# Nanobody substitutions at a loop and helix site on acylphosphatase

This site on acylphosphatase from the Parcubacteria group poses a mixed chemical problem. Phenylalanine and leucine side chains lie among charged residues and loop backbone, so a binder must cover greasy surface without leaving polar groups buried and unpaired.

Target sequence: MEIEEVRCIVSGKVQGVFYRDFVVKHARHLALAGYVRNAPDFKVEVVAQGYRDKLEKLVEHLRKGPFLARVSKVDVEWQEPSEKLGSFVVVF

Starting nanobody (VHH): EVQLVESGGGLVQPGGSLRLSCAASGRTFSDLSLAWYRQAPGKGRELVAGIDTTGFTAYADSVKGRFTISRDNAKNTLYLQMNSLRPEDTAVYYCVAVLKTPGGPYSPLYDNEIYWGQGTLVTVSS

In silico complex, binder last:
């Protein structure tokens, strides 16, 4: 199995609802590397690296979101890792 | 339908501690995700802390390290332990319960049913 990378852009009511804390929790539980940040237009960006089955589970969590979030869309882009990312963190 | 009743508010000196409680009824408590909001005089309400059905917690930066959210599913009760209180923590504190459901064809992927308590006043003053 190879390390893959996914980039997700999350739209909806997703800032100010502990979304980034939620993503870090699940990504770390899944042993994924990468980061989450608030993105322009009130969106959230997630970049994660790991095995495909774990990345797919993370994407499922992103579609649900934390309990105060109202996720309207998750744009998912699979891509080749260009550099190895470290432990999953919030980036500002 | 969910009924939420807060208690434990009061007057406390800076540096003091207070524990808020929120009793819930009307639904299986373990199915609810829970939060505390607060509203200071003349300001909008703000999210203080949350705890989901799995026990995962998150906090606003302004209260991290000082406040602890917890739940006791056997007693249908949500708590907020507030330590090292500051005058800027003065607010009405609201208990909030959320049930997350799949959205319909004209709504987000998931919808929330949100229930609010009546609030309990916390005053931090000399």
């Amino acid at each position: 199995m190879e390390i893959e990378e996914v980039r997700c852009i999350v739209s909806g009511k997703v800032q100010g609802v502990f979304y980034r804390d939620f993503v870090v929790k699940h990504a770390r539980h899944l042993a994924l590397a990468g980061y989450v940040r608030n993105a322009p237009d009130f969106k959230v960006e997630v970049v994660a690296q790991g095995y495909r089955d774990k990345l797919e589970k993370l994407v499922e969590h992103l579609r649900k979101g934390p309990f105060l979030a109202r996720v309207s869309k998750v744009d998912v882009e699979w891509q080749e890792p260009s550099e190895k990312l470290g432990s999953f963190v919030v980036v500002f | 339908e969910v009924q939420l009743v807060e208690s434990g508010g009061g007057l406390v000196q800076p540096g003091g501690s207070l524990r808020l409680s929120c009793a819930a009824s009307g639904r299986t408590f373990s199915d609810l995700s829970l939060a505390w909001y607060r509203q200071a005089p003349g300001k909008g309400r703000e999210l203080v802390a949350g705890i989901d059905t799995t026990g995962f917690t998150a906090y606003a930066d302004s209260v991290k390290g000082r406040f602890t959210i917890s739940r006791d599913n056997a007693k249908n009760t949500l708590y907020l332990q507030m330590n090292s209180l500051r005058p800027e923590d003065t607010a009405v504190y609201y208990c909030v319960a959320v049930l997350k459901t799949p959205g319909g064809p004209y709504s987000p992927l998931y919808d929330n049913e949100i229930y609010w308590g009546q609030g309990t006043l916390v005053t931090v003053s000399s």

The structures and binding effects described here may be plausible, but all are computed and none is measured. Numbering is sequential along each chain and follows no antibody scheme. Every substitution is in the binder, and each trial starts from the best design so far, called the parent sequence.

## p.Tyr59Ile and p.Tyr110Lys

Tyr59 in CDR2 grazes target Phe18, while Tyr110 in CDR3 rests against target Arg63 and Lys64. Together, these substitutions are expected to weaken the complex. No reliable pose emerges. A lysine beside those positive side chains may be repelled, but its effect cannot be separated from that of Ile59.

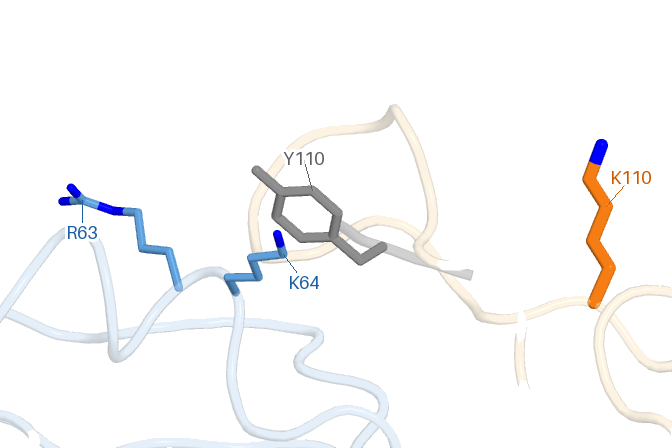
The p.Tyr110Lys variant is overlaid on the parent pose, with the old side chain gray, the new one orange and target Arg63 and Lys64 blue. In every panel, a dashed line is a polar contact in that particular model; some don't hold up in repeat predictions, and the text doesn't count them.

## p.Ser33Ala, p.Thr54Ile and p.Tyr110Phe

Ser33 in CDR1 contacts target Phe67, Thr54 in CDR2 brushes target Lys25, and Tyr110 meets target Arg63 and Lys64. Benchmarked against the parent sequence, the variant ranks far lower for predicted binding. Its placement is uncertain. Each substitution removes a hydroxyl, but which change matters is unresolved.

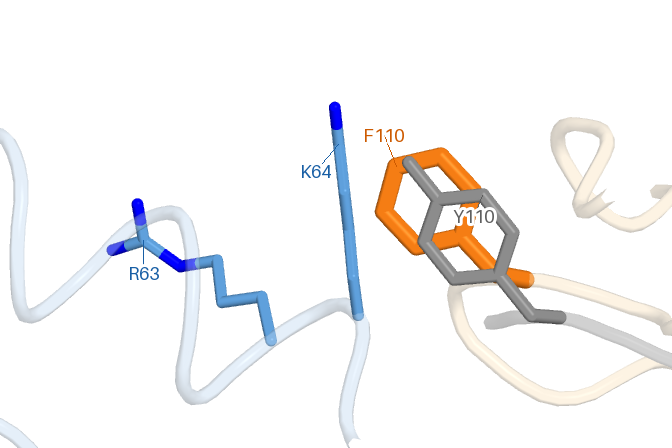
The p.Tyr110Phe substitution is shown beside target Arg63 and Lys64.

## p.Leu109Ser

Leu109 in CDR3 lies against target Arg63 and Val71, with a backbone hydrogen bond to the latter. Serine gives a predicted affinity that is roughly conserved, and the parent sequence stays. Ser109 only skims target Val71 and Ser72, and binder Pro108 leaves target Arg70, suggesting that this packing contributes little.

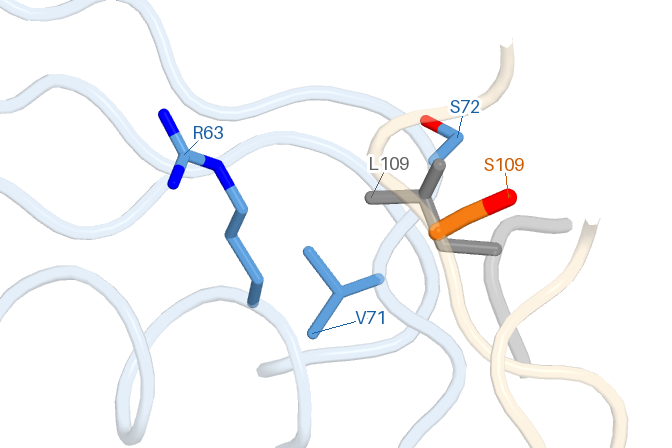
Target Arg63, Val71 and Ser72 are drawn around p.Leu109Ser.

## p.Ser33Ile

This trial changes only Ser33, the small residue against target Phe67. The variant's predicted affinity decreases sharply. No dependable pose is available, but a bulky, branched side chain plausibly takes up room that the phenyl ring needs.

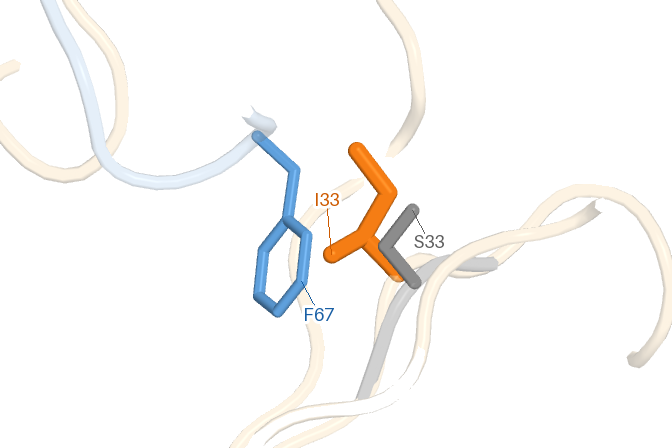
The p.Ser33Ile variant is overlaid on the parent pose beside target Phe67.

## p.Asp52Tyr and p.Lys100Gln

Asp52 in CDR2 touches target Phe67. Lys100 in CDR3 lies along target Lys64 and Phe67 and hydrogen-bonds to the target backbone at Lys64, Pro66 and Ala69. The pair is expected to weaken the complex.

Tyr52 reaches target Phe22, Pro66 and Phe67, while binder Phe56 shifts from target Asp21 and Phe22 toward His26 and His29. Of the lysine's hydrogen bonds, Gln100 keeps only that to Lys64. Either the lost bonds or the CDR2 shift could be responsible.

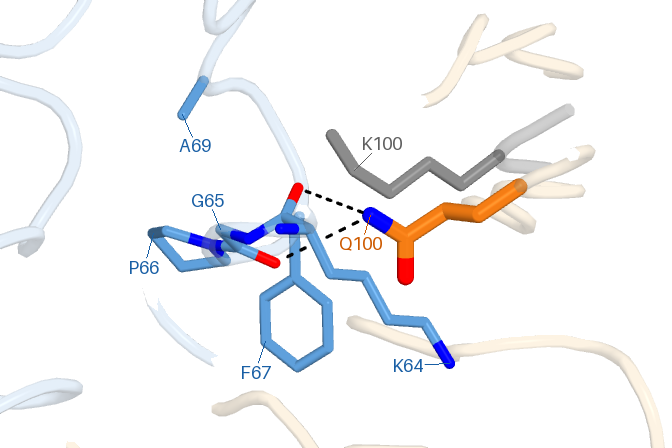
The p.Lys100Gln substitution appears with target Lys64, Pro66, Phe67 and Ala69.

## p.Asn112Trp

Asn112 in CDR3 hydrogen-bonds to the target backbone at Phe67 and Ala69. The variant ranks about equally with the parent sequence for predicted binding and is not kept. Trp112 retains the Phe67 bond and leans on target Arg70, which loses its salt bridge to binder Asp111. New packing may offset the lost polar contacts.

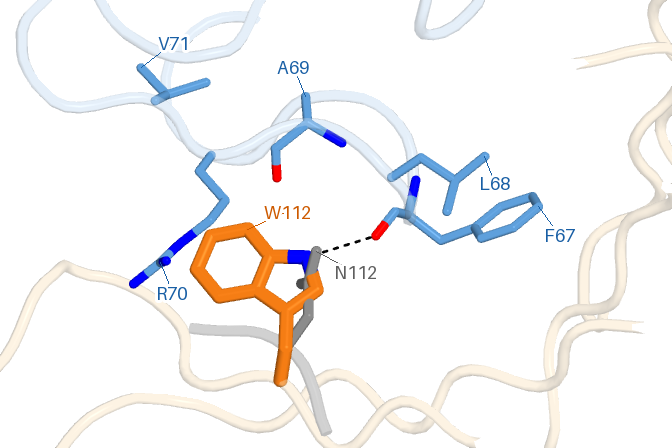
Target residues Phe67 through Val71 are drawn with p.Asn112Trp.

## p.Phe56Met and p.Pro108Arg

Phe56 in CDR2 sits on the target helix at Asp21, Phe22 and Lys25, and Pro108 in CDR3 meets target Arg70. Introduced together, the substitutions compromise predicted affinity. The pose is unresolved. Loss of the flat ring and repulsion between arginines are both possible causes.

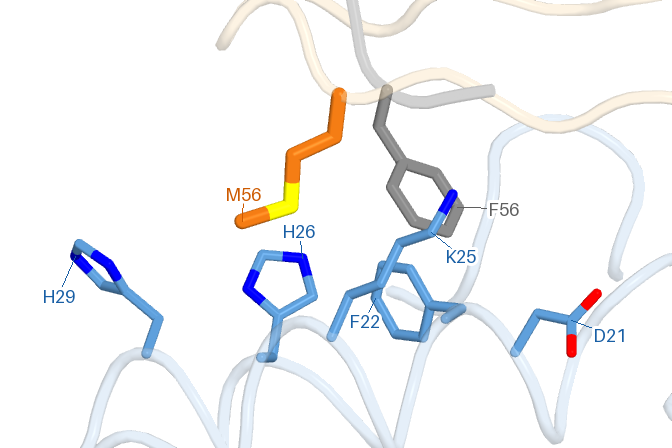
The p.Phe56Met substitution is shown with target Asp21, Phe22, Lys25, His26 and His29.

## p.Phe56Trp

Here the phenyl ring against target Asp21, Phe22 and Lys25 becomes an indole. Predicted affinity increases greatly, and the variant becomes the parent sequence. Trp56 contacts the same residues, so the gain probably comes from a broader ring covering Phe22 and the aliphatic stem of Lys25 more fully.

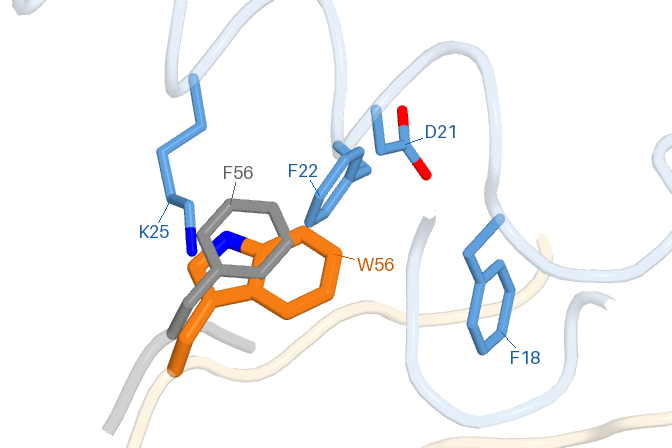
Target Phe18, Asp21, Phe22 and Lys25 are drawn around p.Phe56Trp.

## p.Trp56Lys and p.Asn112Phe

Trp56 covers the target helix, and Asn112 bonds to the target backbone at Phe67 and Ala69. These substitutions are expected to weaken the complex severely. No trustworthy pose results. Lysine gives up the ring and may repel target Lys25, while phenylalanine's side chain cannot replace the hydrogen bonds, so both could contribute.

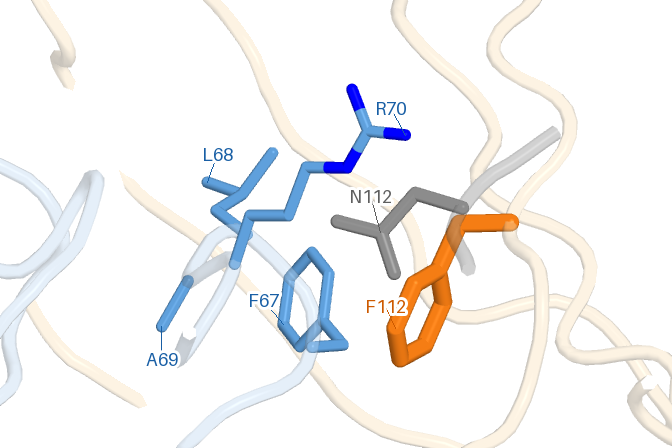
The p.Asn112Phe variant is overlaid on the parent pose near target Phe67 through Arg70.

## p.Leu34Tyr, p.Pro102Arg and p.Asp111Lys

Leu34 in CDR1 grazes target Phe67. In CDR3, Pro102 has no lasting target contact and Asp111 forms a salt bridge with target Arg70. The variant ranks higher for predicted binding than the parent sequence, and all three substitutions carry forward. Tyr34 still only grazes Phe67, and neither Arg102 nor Lys111 finds a steady partner. The salt bridge appears dispensable, but the contacts do not explain the gain.

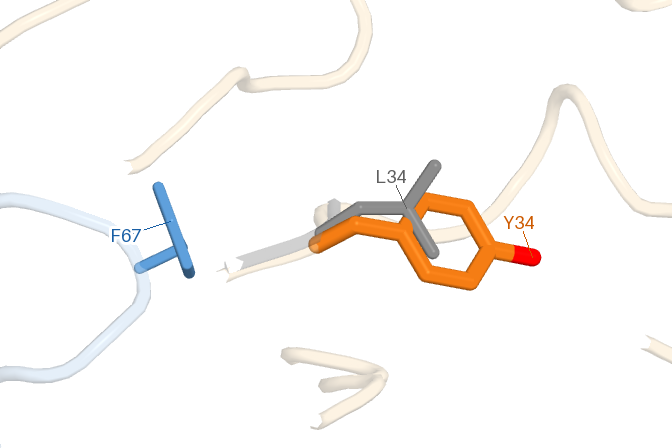
The p.Leu34Tyr substitution appears beside target Phe67.

## p.Gly50Arg, p.Val98Gly and p.Pro108Trp

Gly50 in CDR2 lightly touches target Phe18 and Phe67, Val98 in CDR3 supports that same Phe67, and Pro108 now lacks a steady partner. Introduced into the binder, the substitutions badly compromise predicted affinity. With no reliable pose, crowding by Arg50 and lost support from Val98 remain conjectures.

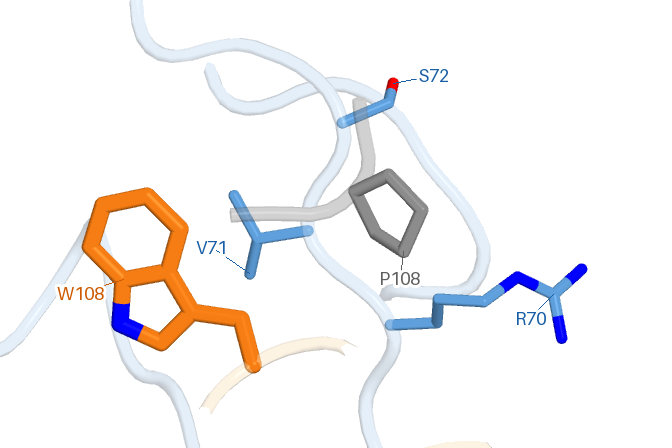
The p.Pro108Trp variant is overlaid on the parent pose near target Arg70, Val71 and Ser72.

## p.Ala58Val

Ala58 in CDR2 sits against target Phe18. The variant's predicted affinity decreases steeply. Val58 still meets Phe18, but the binder's framework residues Tyr37 and Leu47 lose target Leu68 and Val17, respectively. The added bulk may lever the framework away, and a new salt bridge from binder Arg102 to target Glu60 apparently cannot compensate.

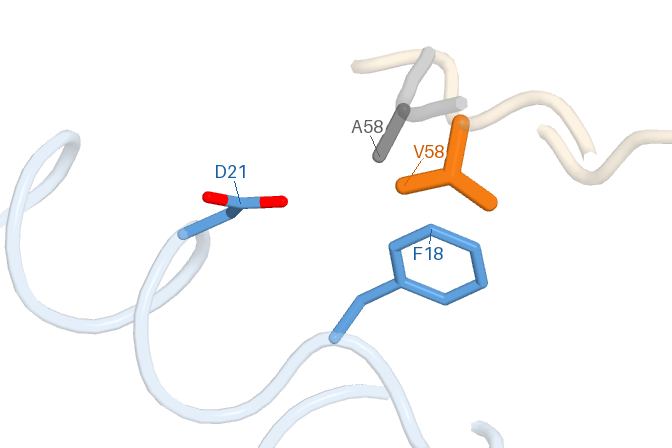
Target Phe18 and Asp21 are drawn with p.Ala58Val.

## p.Tyr34Phe

Tyr34 makes only glancing contact with target Phe67. Removing its hydroxyl is expected to leave the complex about as strong, and tyrosine stays. Phe34 makes the same faint contact, so the hydroxyl seems unimportant.

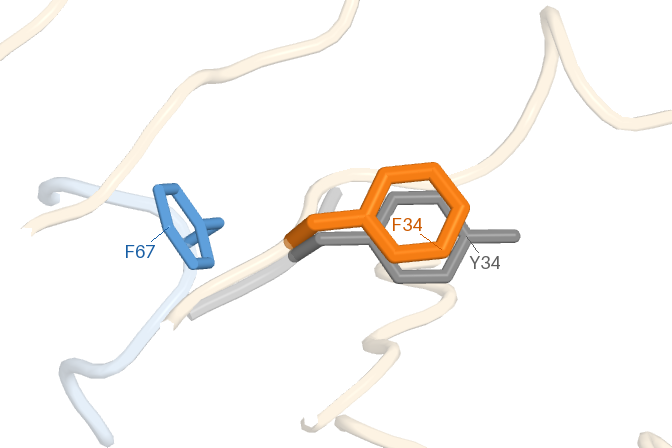
The p.Tyr34Phe substitution is shown near target Phe67.

## p.Ala58Tyr

The alanine against target Phe18 now becomes an aromatic residue. Against the parent sequence, the variant ranks lower for predicted binding. Tyr58 reaches target Phe18, Asp21, Phe22 and Lys25, and may compete for the surface that binder Trp56 covers. Taken with valine, this suggests that position 58 suits a small residue, even when a larger one adds contacts.

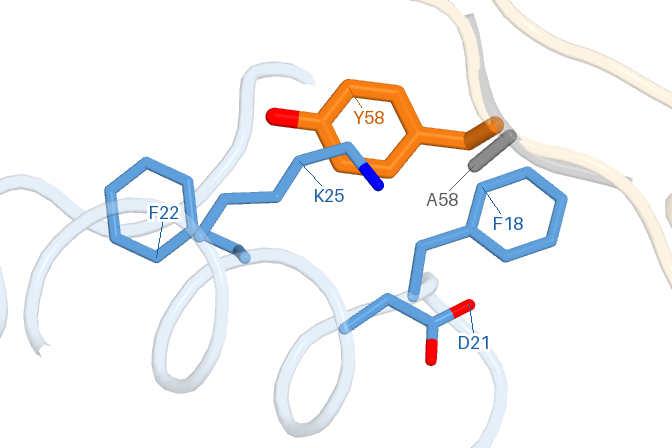
Target Phe18, Asp21, Phe22 and Lys25 are drawn around p.Ala58Tyr.

## p.Asn112Gly

This substitution removes the amide that bonds to the target backbone at Phe67 and Ala69. It gives a reduced predicted affinity. The Gly112 backbone bonds to target Arg70, and the binder's own Lys64 pairs with target Asp21, but binder Lys100 loses target Lys64 and binder Tyr37 loses target Leu68. A side chain that holds the Phe67 backbone, as asparagine and tryptophan do, may keep neighboring contacts aligned.

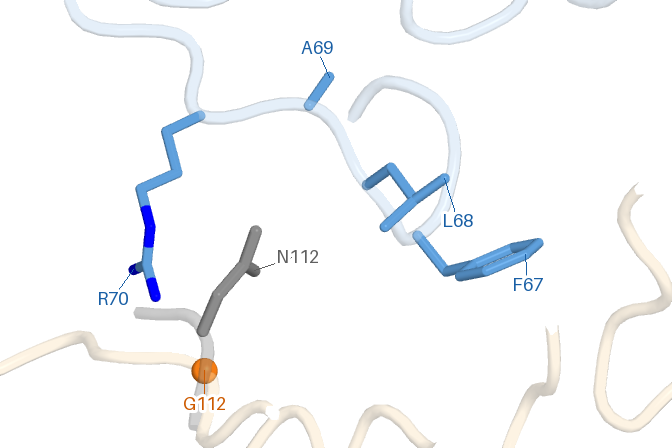
The p.Asn112Gly substitution appears with target Phe67 through Arg70.

## p.Leu109Ile

In the current parent sequence, Leu109 rests on target Val71. The variant's predicted affinity decreases. Ile109 scarcely reaches Val71, yet serine loosens that contact without penalty in an earlier background. Branching next to the backbone is therefore a likelier cause than lost packing.

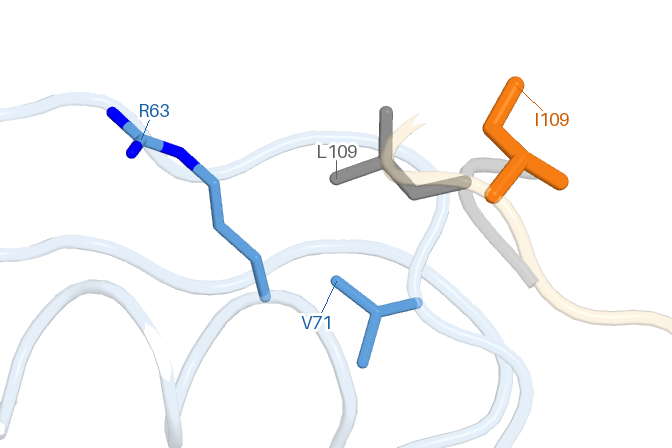
Target Arg63 and Val71 are drawn with p.Leu109Ile.

## p.Tyr110Asp

Tyr110 now leans on target Lys64. Aspartate is expected to leave the strength of the complex essentially unchanged, and it is not adopted. Asp110 merely brushes target Arg70, while target Lys64 loses its packing with binder Lys100 and lies near the like charge of binder Arg102. The ring at position 110 appears nonessential.

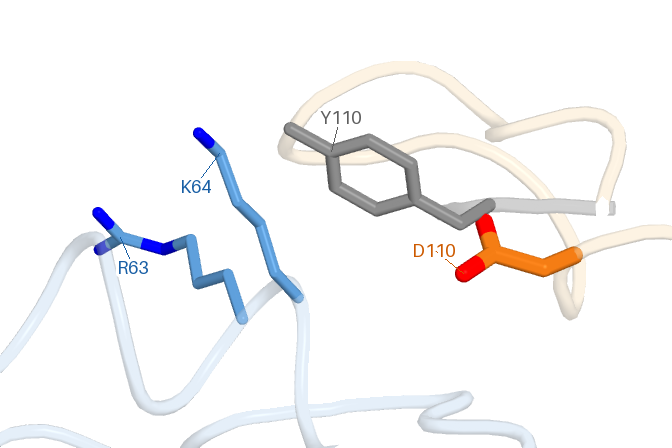
The p.Tyr110Asp substitution is shown with target Arg63 and Lys64.

## p.Tyr34Leu and p.Trp56Phe

Both substitutions restore starting residues, replacing Tyr34 at the edge of target Phe67 and Trp56 on target Asp21, Phe22 and Lys25. The variant ranks far below the parent sequence for predicted binding. Phe56 additionally touches target Pro66 and Phe67, but binder Ala35 and Leu47 lose contacts with that loop, and binder Asn112 loses its bond to Phe67. The earlier single substitution at position 56 points to the missing indole, although position 34 may contribute.

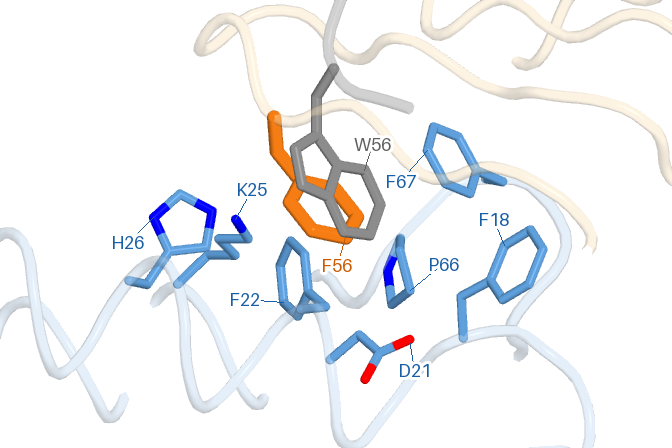
The p.Trp56Phe substitution appears with target Asp21, Phe22, Lys25, Pro66 and Phe67.

## p.Gly103Leu and p.Ile114Thr

Neither Gly103 nor Ile114, both in CDR3, touches the target consistently. Together the substitutions improve predicted affinity, and both carry forward. The new residues also lack steady contacts, although binder Pro108 now meets target Arg63. A change in loop shape is possible, but the contacts establish no cause.

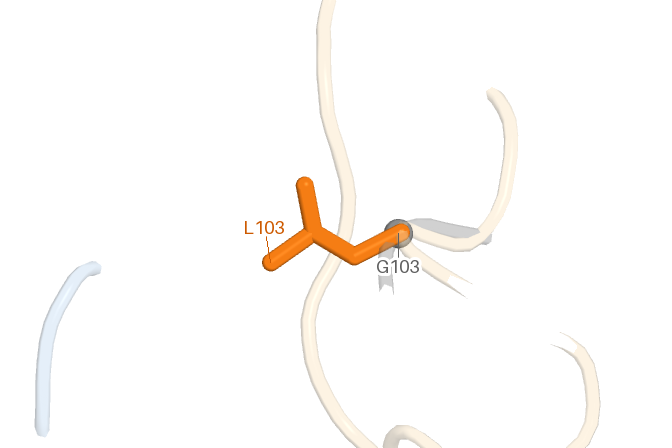
The p.Gly103Leu substitution is shown with no target residue close enough to draw.

## The resulting design

The best design overall is: EVQLVESGGGLVQPGGSLRLSCAASGRTFSDLSYAWYRQAPGKGRELVAGIDTTGWTAYADSVKGRFTISRDNAKNTLYLQMNSLRPEDTAVYYCVAVLKTRLGPYSPLYKNETYWGQGTLVTVSS

It carries p.Leu34Tyr, p.Phe56Trp, p.Pro102Arg, p.Gly103Leu, p.Asp111Lys and p.Ile114Thr. Its interface is modelled with confidence, and its predicted binding is far better than that of the starting nanobody.

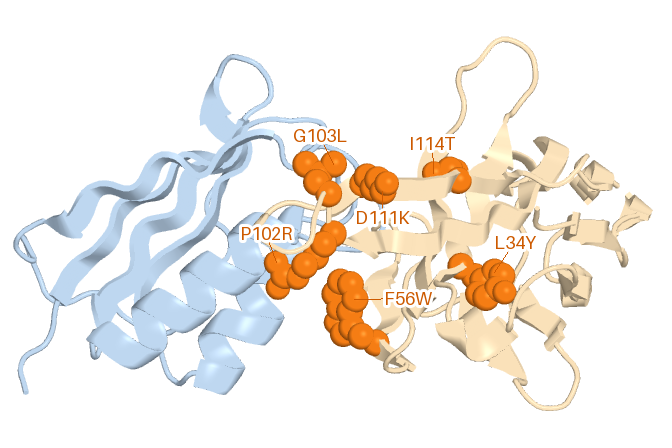
The whole complex shows the target in pale blue and the binder in pale orange, with side chains that differ from the start as orange spheres.

## What this target wants from a binder

The predictions favor a broad aromatic side chain at binder position 56, against target Asp21, Phe22 and Lys25. Tryptophan there is the only gain traced to a single substitution.

They also favor preserving the fit around the target's hydrophobic loop residues. Binder Ser33, Ala35, Asp52 and Val98 surround target Phe67, while binder Tyr37, Leu47 and Ala58 cover target Leu68 and Phe18, though several of these positions are never varied alone. The target's loop backbone appears to want hydrogen-bond donors, supplied by binder Lys100 and Asn112.

Binder position 110 is more tolerant, and a salt bridge to target Arg70 seems optional. Tyr34, Arg102 and Lys111 in the binder are favored as a group, as are Leu103 and Thr114, without a clear structural reason. The predictions argue against extra bulk at binder positions 33 and 58, isoleucine at 109, glycine at 112 and giving up the indole at 56.